Engineer: How can a binder cover a site where greasy methionine, leucine and phenylalanine side chains lie among charged arginines and an aspartate? The target is a DUF6894 domain-containing protein from Bradyrhizobium, possibly just one domain of it, and the binder is a nanobody.

Target: MRTYYFDMKDGVPARDRVGLAFASDADAIRHSELMAKQIRDRQPIGDVDRHIVIVDDLGKEIHRQAIYPGGV

Starting nanobody: QVQLQESGGGLVQAGGSLRLSCAASGIIGVVISMAWYRQTPGKQRERIAIIKLGGITQYVDSVKGRFTISRDDAKNTMYLQMNSLIPEDTAVYYCNLRVYRGGRFVEFWGRGTQVTVSS

Predicted starting complex, target first:
């Protein structure tokens, strides 16, 4: 289990200071996909440039999950 | 305005149980997670339980098996069932929401409720 942090790309990062535990990078990425879908389901129109940013517990950015991937 | 109101705290003997509630009102945006934190004097605030999207829960080891987080979406209320309490559980307990709003993640906090466990 490793800790991952889920932040938002919006010019001034809001840092997730506690994080969530997952067994792998792939599991953390799948969680960001669920977050994006939950946001789309409730706010179906939004900024196509918004991304959820995943950072591992060594400070490395491992993924950017588009909230509105169909708009790219 | 988002407001979080905790209740259910108090004085209880070791081995006892309490149920904390967090009633949320005025939410604008998408709730991403709900969590309980606690803080003892001289220590940093610690997240002890979280309920995430998809209903997935995580706990710190010190409360796992004794505490249960849950929610009632119809009432916008989150609960923490606290069983087998020990004096080390004495703290101020805070509820926390993480919300997607205005293209950002924003956190909201309650004022806290005191839990005191006597031996």
């Amino acid at each position: 289990m490793r800790t991952y942090y889920f932040d938002m790309k919006d010019g001034v990062p809001a840092r997730d200071r506690v994080g969530l535990a997952f067994a792998s990078d792939a599991d953390a990425i799948r969680h960001s996909e669920l977050m994006a879908k939950q946001i789309r389901d409730r706010q179906p129109i939004g900024d196509v440039d918004r991304h959820i940013v995943i950072v591992d517990d060594l400070g490395k950015e491992i993924h950017r999950q588009a909230i509105y991937p169909g708009g790219v | 305005q988002v407001q979080l109101q905790e209740s259910g705290g108090g004085l209880v003997q070791a081995g006892g149980s309490l149920r904390l509630s967090c009633a949320a009102s005025g939410i604008i945006g998408v709730v991403i997670s709900m969590a309980w934190y606690r803080q003892t004097p001289g220590k940093q605030r610690e997240r002890i339980a979280i309920i995430k999207l998809g209903g997935i829960t995580q706990y710190v080891d010190s409360v796992k098996g004794r505490f249960t987080i849950s929610r009632d979406d119809a009432k916008n209320t989150m609960y923490l069932q606290m069983n087998s309490l020990i004096p080390e559980d004495t703290a101020v307990y805070y509820c926390n929401l993480r919300v997607y709003r205005g293209g950002r993640f924003v956190e909201f906090w309650g004022r806290g409720t005191q839990v005191t466990v006597s031996s």

Analyst: It has to bury nonpolar surface without stranding polar groups. Every structure and outcome here is computed, and none is measured. Numbering runs sequentially along each chain, with no antibody scheme, and all replacements are in the nanobody.

Engineer: What does Tyr100→Phe do in CDR3?

Analyst: Tyr100 rests against target Met8, Ile39, Gln43 and Ile67. The replacement brings a predicted loss. No reliable binding arrangement emerges, which suggests that the hydroxyl matters, although the starting contacts don't show why.

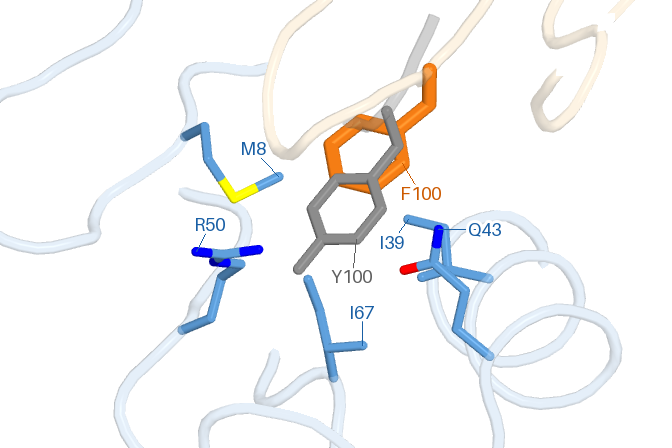
Tyr100→Phe near target Met8, Ile39, Gln43 and Ile67, with the old side chain gray, the new one orange and target residues blue. Each close-up shows one of several predicted models, with close polar atoms joined by dashes; the description keeps to bonds found in a majority of the models.

Engineer: And Phe105→Tyr, in the same loop?

Analyst: Phe105 touches target Phe6, Asp7, Met8, Met35 and Ile52. Tyrosine is expected to enhance affinity, and this becomes the working design. The nanobody shifts, with Tyr105 hydrogen-bonding to the backbone of target Phe6 and lying against Arg15, Asp16 and Met35. Some packing is exchanged elsewhere, and the binder's Gly29 backbone gains a hydrogen bond to target Arg42. The benefit may come from this whole rearrangement.

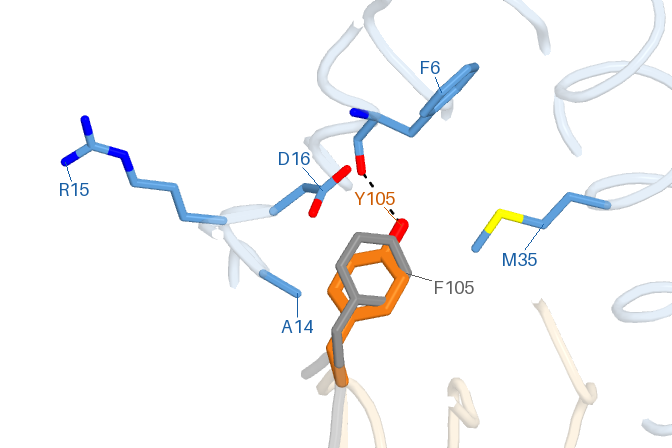
Phe105→Tyr near target Phe6, Arg15, Asp16 and Met35, with the old binder laid onto the new pose.

Engineer: What about Tyr105→Arg?

Analyst: This removes the ring and backbone bond just described, for a large predicted loss. The candidate finds no dependable placement, perhaps because a flexible cation fits poorly beside target Arg15.

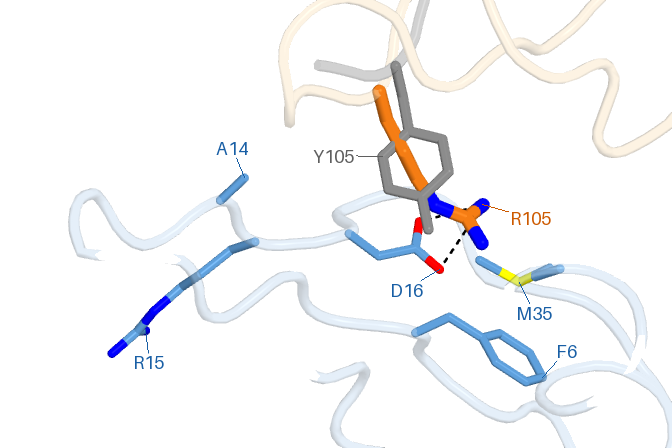
Tyr105→Arg with target Phe6, Arg15, Asp16 and Met35.

Engineer: How does Ile56→Ser fare in CDR2?

Analyst: Ile56 leans on target Phe22. Serine gives a predicted gain and is kept. It only grazes Phe22, so contacts don't explain the result, though a small polar group may suit a partly exposed position.

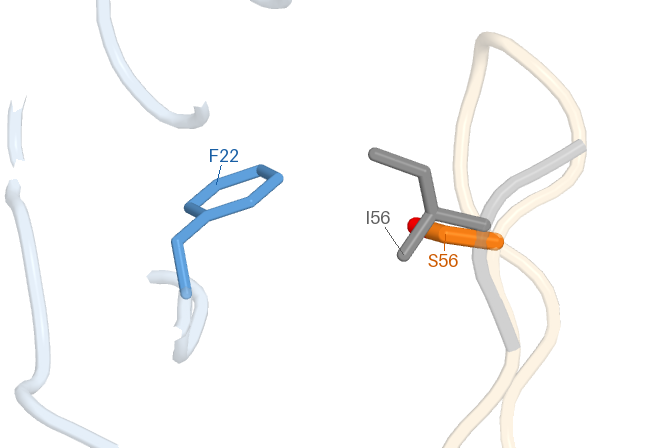
Ile56→Ser beside target Phe22.

Engineer: And nearby Gln58→His?

Analyst: In the working design, Gln58 just brushes target Met1 and Ala21. Histidine is expected to reduce affinity. Its ring settles against Met1, but that contact apparently doesn't make up for losing the flexible amide.

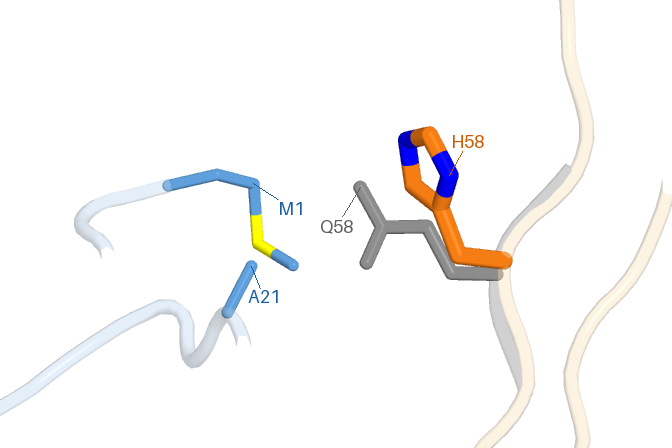
Gln58→His beside target Met1 and Ala21.

Engineer: What happens with Arg104→Tyr in CDR3?

Analyst: Arg104 hardly reaches target Ala14. The result is a predicted loss. Tyrosine makes the same glancing contact, so the cause is unclear.

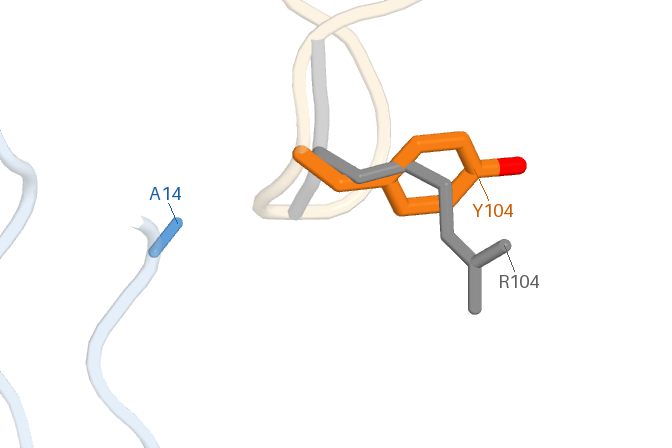
Arg104→Tyr near target Ala14.

Engineer: What about Tyr100→Val?

Analyst: Tyr100 now lies against target Met8, Met35 and Ile39 and hydrogen-bonds to Arg50. Valine is expected to reduce affinity. It scarcely reaches those nonpolar residues and cannot make the bond, while the binder's Leu53 and Tyr105 also lose contacts. It is probably too short to support this part of the interface.

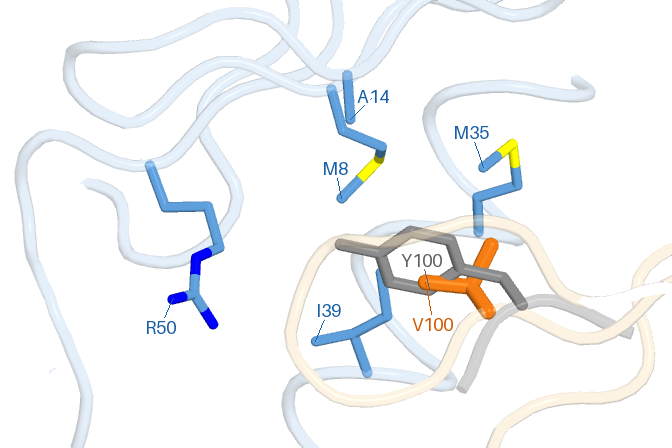
Tyr100→Val among target Met8, Met35, Ile39 and Arg50.

Engineer: And Lys52→Ala in CDR2?

Analyst: Lys52 runs along target Leu20 and Phe22 and hydrogen-bonds to the backbone of Ala21. Predicted affinity is about unchanged, and lysine stays. Alanine retains only the Phe22 contact, and binder Leu53 loses target His31, but binder Ser56 closes on Phe22, possibly compensating.

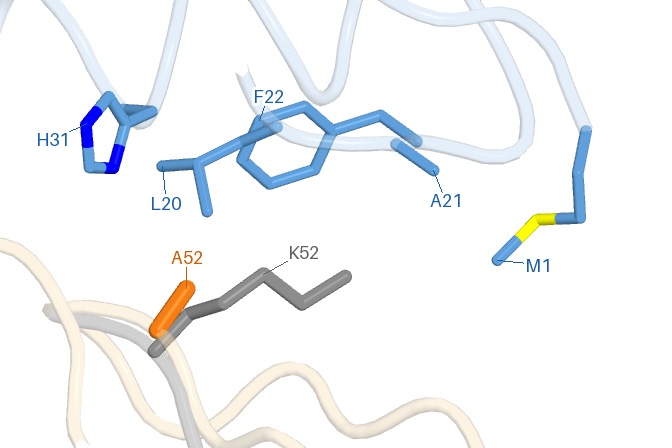
Lys52→Ala with target Leu20, Ala21, Phe22 and His31.

Engineer: What does Tyr105→Arg do in the current working design?

Analyst: Tyr105 still bonds to the backbone of target Phe6 and touches Arg15, Asp16 and Met35. The predicted loss is again large. With no trustworthy complex in either background, arginine seems unable to stand in for the aromatic ring.

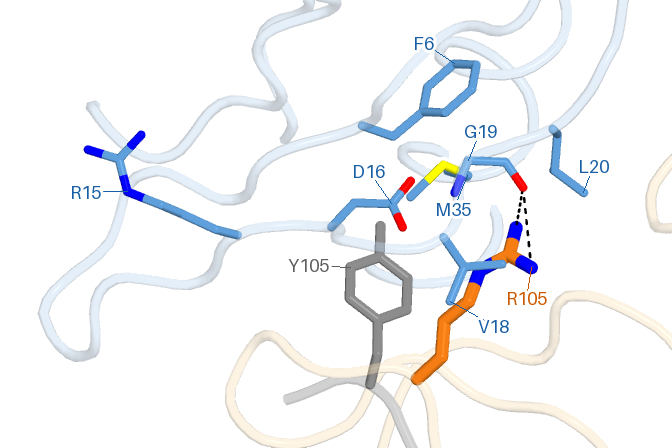
Tyr105→Arg amid target Phe6, Arg15, Asp16, Val18 and Met35.

Engineer: How about Ile32→Gln in CDR1?

Analyst: Ile32 sits against target Met35. This candidate shows a predicted loss. Yet glutamine touches target Leu20, His31 and Met35, and both it and the binder's Leu53 backbone hydrogen-bond to His31. The added contacts don't account for the outcome; stripping water from the amide may cost more than they return.

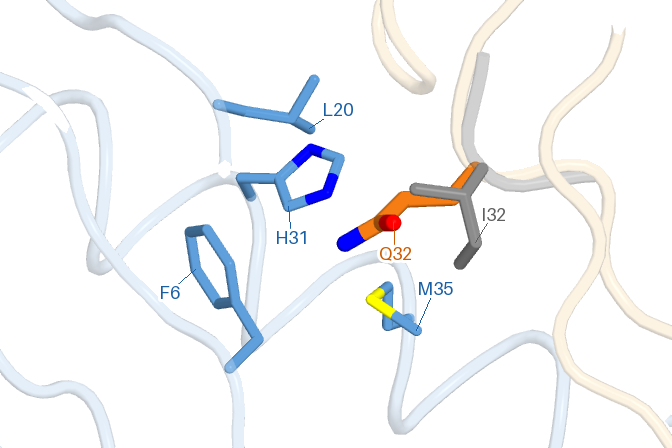
Ile32→Gln among target Leu20, His31 and Met35.

Engineer: And Gly29→Ala in that loop?

Analyst: Gly29 hydrogen-bonds through its backbone to target Arg42. Essentially no change is predicted, so glycine remains. Alanine preserves the bond, and its methyl group seems to be tolerated.

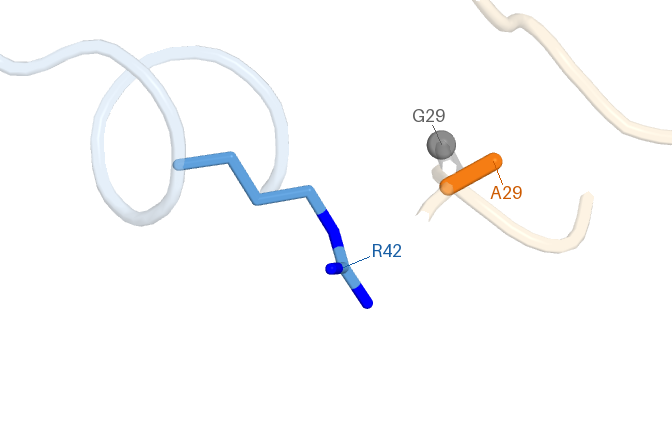
Gly29→Ala beside target Arg42.

Engineer: What comes of Tyr100→Trp?

Analyst: Tyr100 covers target Met8, Met35 and Ile39 while bonding to Arg50. Tryptophan is expected to reduce affinity sharply. It keeps that packing and adds target Ala14, but lacks the bond. Taken with phenylalanine and valine, this suggests that the position needs tyrosine's particular size and hydroxyl.

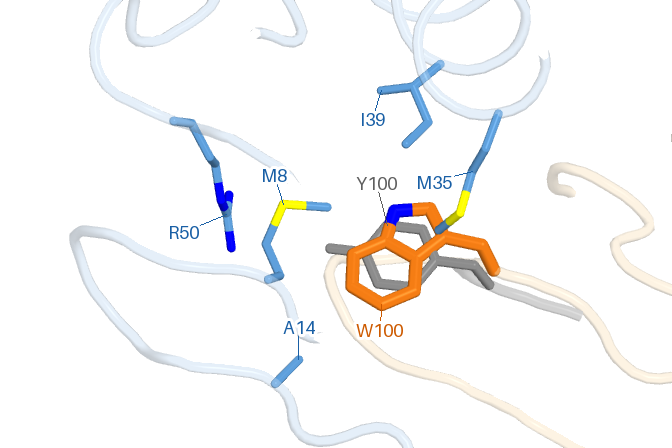
Tyr100→Trp with target Met8, Ala14, Met35, Ile39 and Arg50.

Engineer: What about Gly29→Arg?

Analyst: Glycine's contact is the backbone bond to target Arg42. Arginine produces a predicted loss. It brings positive charge close to Arg42, and repulsion probably outweighs a new bond from the binder's Val31 backbone to target Gln38.

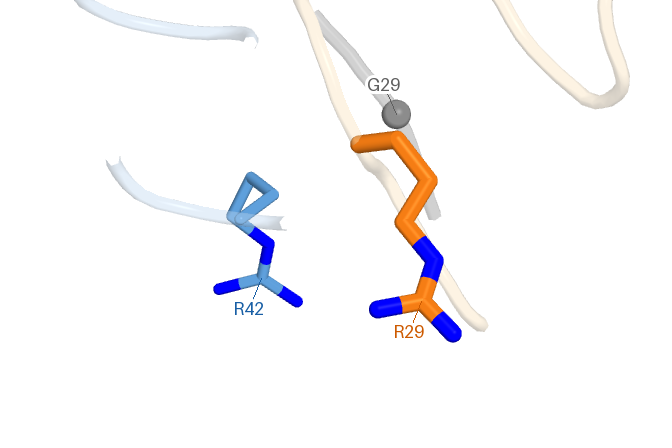
Gly29→Arg beside target Arg42.

Engineer: And Gln58→Ile?

Analyst: Gln58 skims target Met1 and Ala21. Expected affinity stays roughly level, and glutamine is retained. Isoleucine makes fuller contact with both, so, as with histidine, extra packing here appears to be worth little.

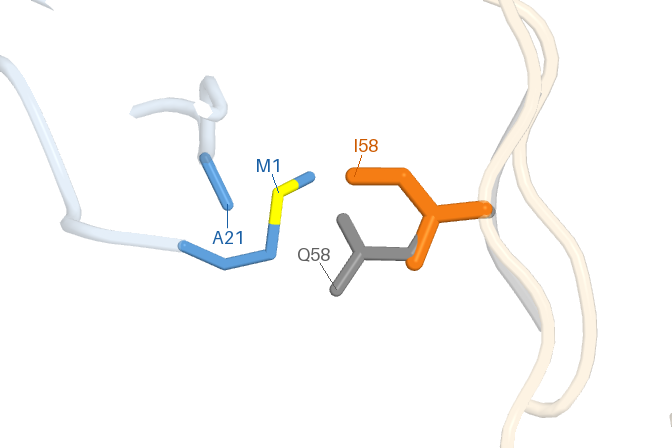
Gln58→Ile beside target Met1 and Ala21.

Engineer: How does Ser33→Arg fare in CDR1?

Analyst: Ser33 makes only faint contact with target Leu20. A large predicted loss follows. The nanobody cannot be placed with confidence, plausibly because there is no room for a long, charged side chain by that leucine.

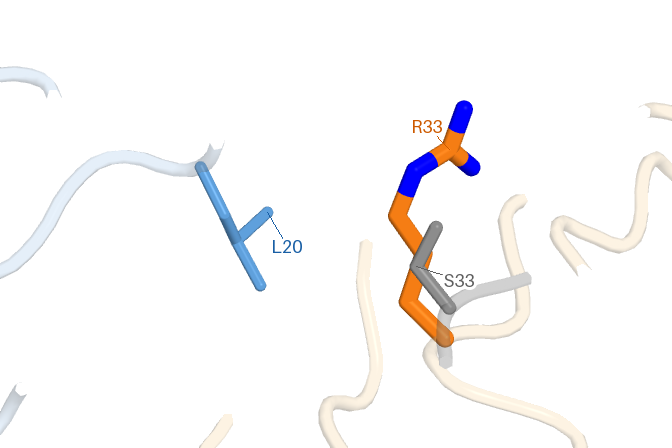
Ser33→Arg near target Leu20.

Engineer: What about Glu107→Ser in CDR3?

Analyst: Glu107 has no lasting contact with the target. The replacement is expected to enhance affinity and joins the working design. Serine has no such contact either, so any explanation is indirect, perhaps involving loop shape or charge.

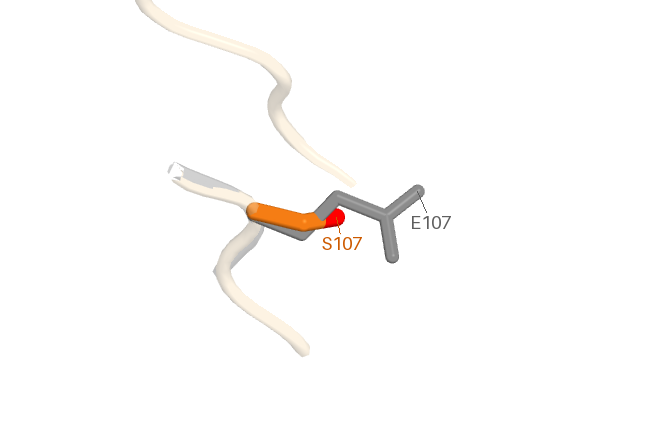
Glu107→Ser, with no target residue close enough to draw.

Engineer: And Lys52→Tyr?

Analyst: Lys52 spans target Leu20 and Phe22 and bonds to the Ala21 backbone. Tyrosine is expected to reduce affinity greatly. No convincing complex emerges. Since alanine is tolerated, the ring's bulk is a likelier cause than the missing charge or bond.

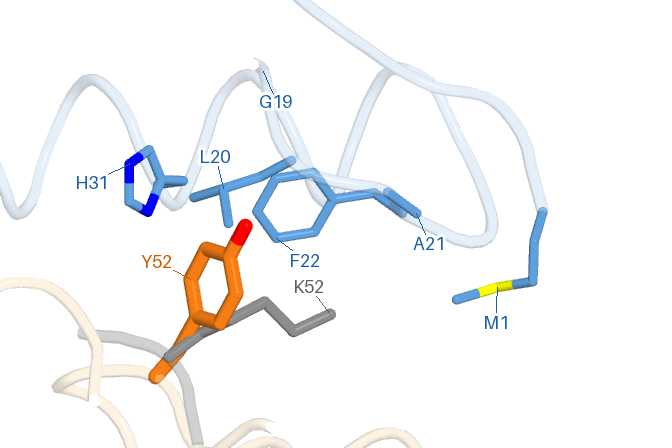
Lys52→Tyr laid onto the earlier design's pose, near target Leu20, Ala21 and Phe22.

Engineer: What does Val106→Glu do in CDR3?

Analyst: Val106 doesn't consistently touch the target. Glutamate yields a predicted gain and is carried forward. It also makes no persistent contact, but the binder's Ile32 now reaches target Leu20. A subtle change in seating is possible, though the contacts leave the cause open.

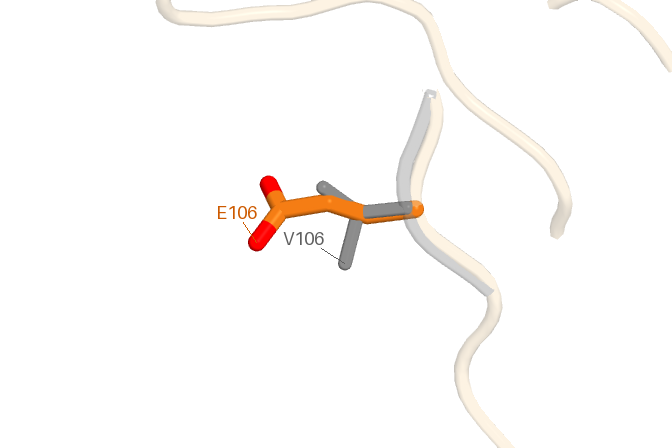
Val106→Glu, with no target residue near enough to show.

Engineer: Which design comes out best overall?

Analyst: The one combining Ile56→Ser, Phe105→Tyr, Val106→Glu and Glu107→Ser. It shows a large predicted gain over the start, with a confidently modelled interface.

Final nanobody: QVQLQESGGGLVQAGGSLRLSCAASGIIGVVISMAWYRQTPGKQRERIAIIKLGGSTQYVDSVKGRFTISRDDAKNTMYLQMNSLIPEDTAVYYCNLRVYRGGRYESFWGRGTQVTVSS

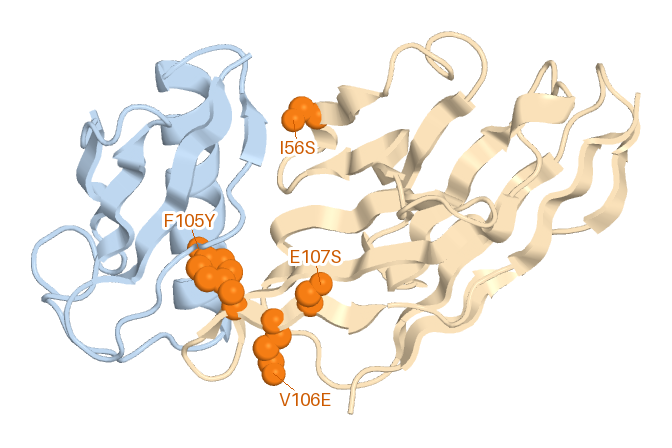
The whole final complex, with the target pale blue, the binder pale orange and side chains that differ from the start as orange spheres.

Engineer: So what does this target want from a binder?

Analyst: The predictions favor CDR3 tyrosines that pair ring packing with a hydrogen bond: Tyr100 to target Arg50, and Tyr105 to the backbone of target Phe6, both touching target Met35. The binder's nonpolar Val30, Ile32 and Leu53 cover the target's helical surface, and its Arg98 forms a salt bridge with target Asp16, though of these only Ile32 is varied.

Elsewhere in the binder, they favor glycine or alanine at 29, lysine or alanine at 52, and serine at 56. Glutamate at 106 and serine at 107 help without steady contact, whereas added packing at 58 brings no predicted gain. They disfavor arginine at 29, 33 or 105, tyrosine at 52 or 104, glutamine at 32, and phenylalanine, valine or tryptophan in place of Tyr100.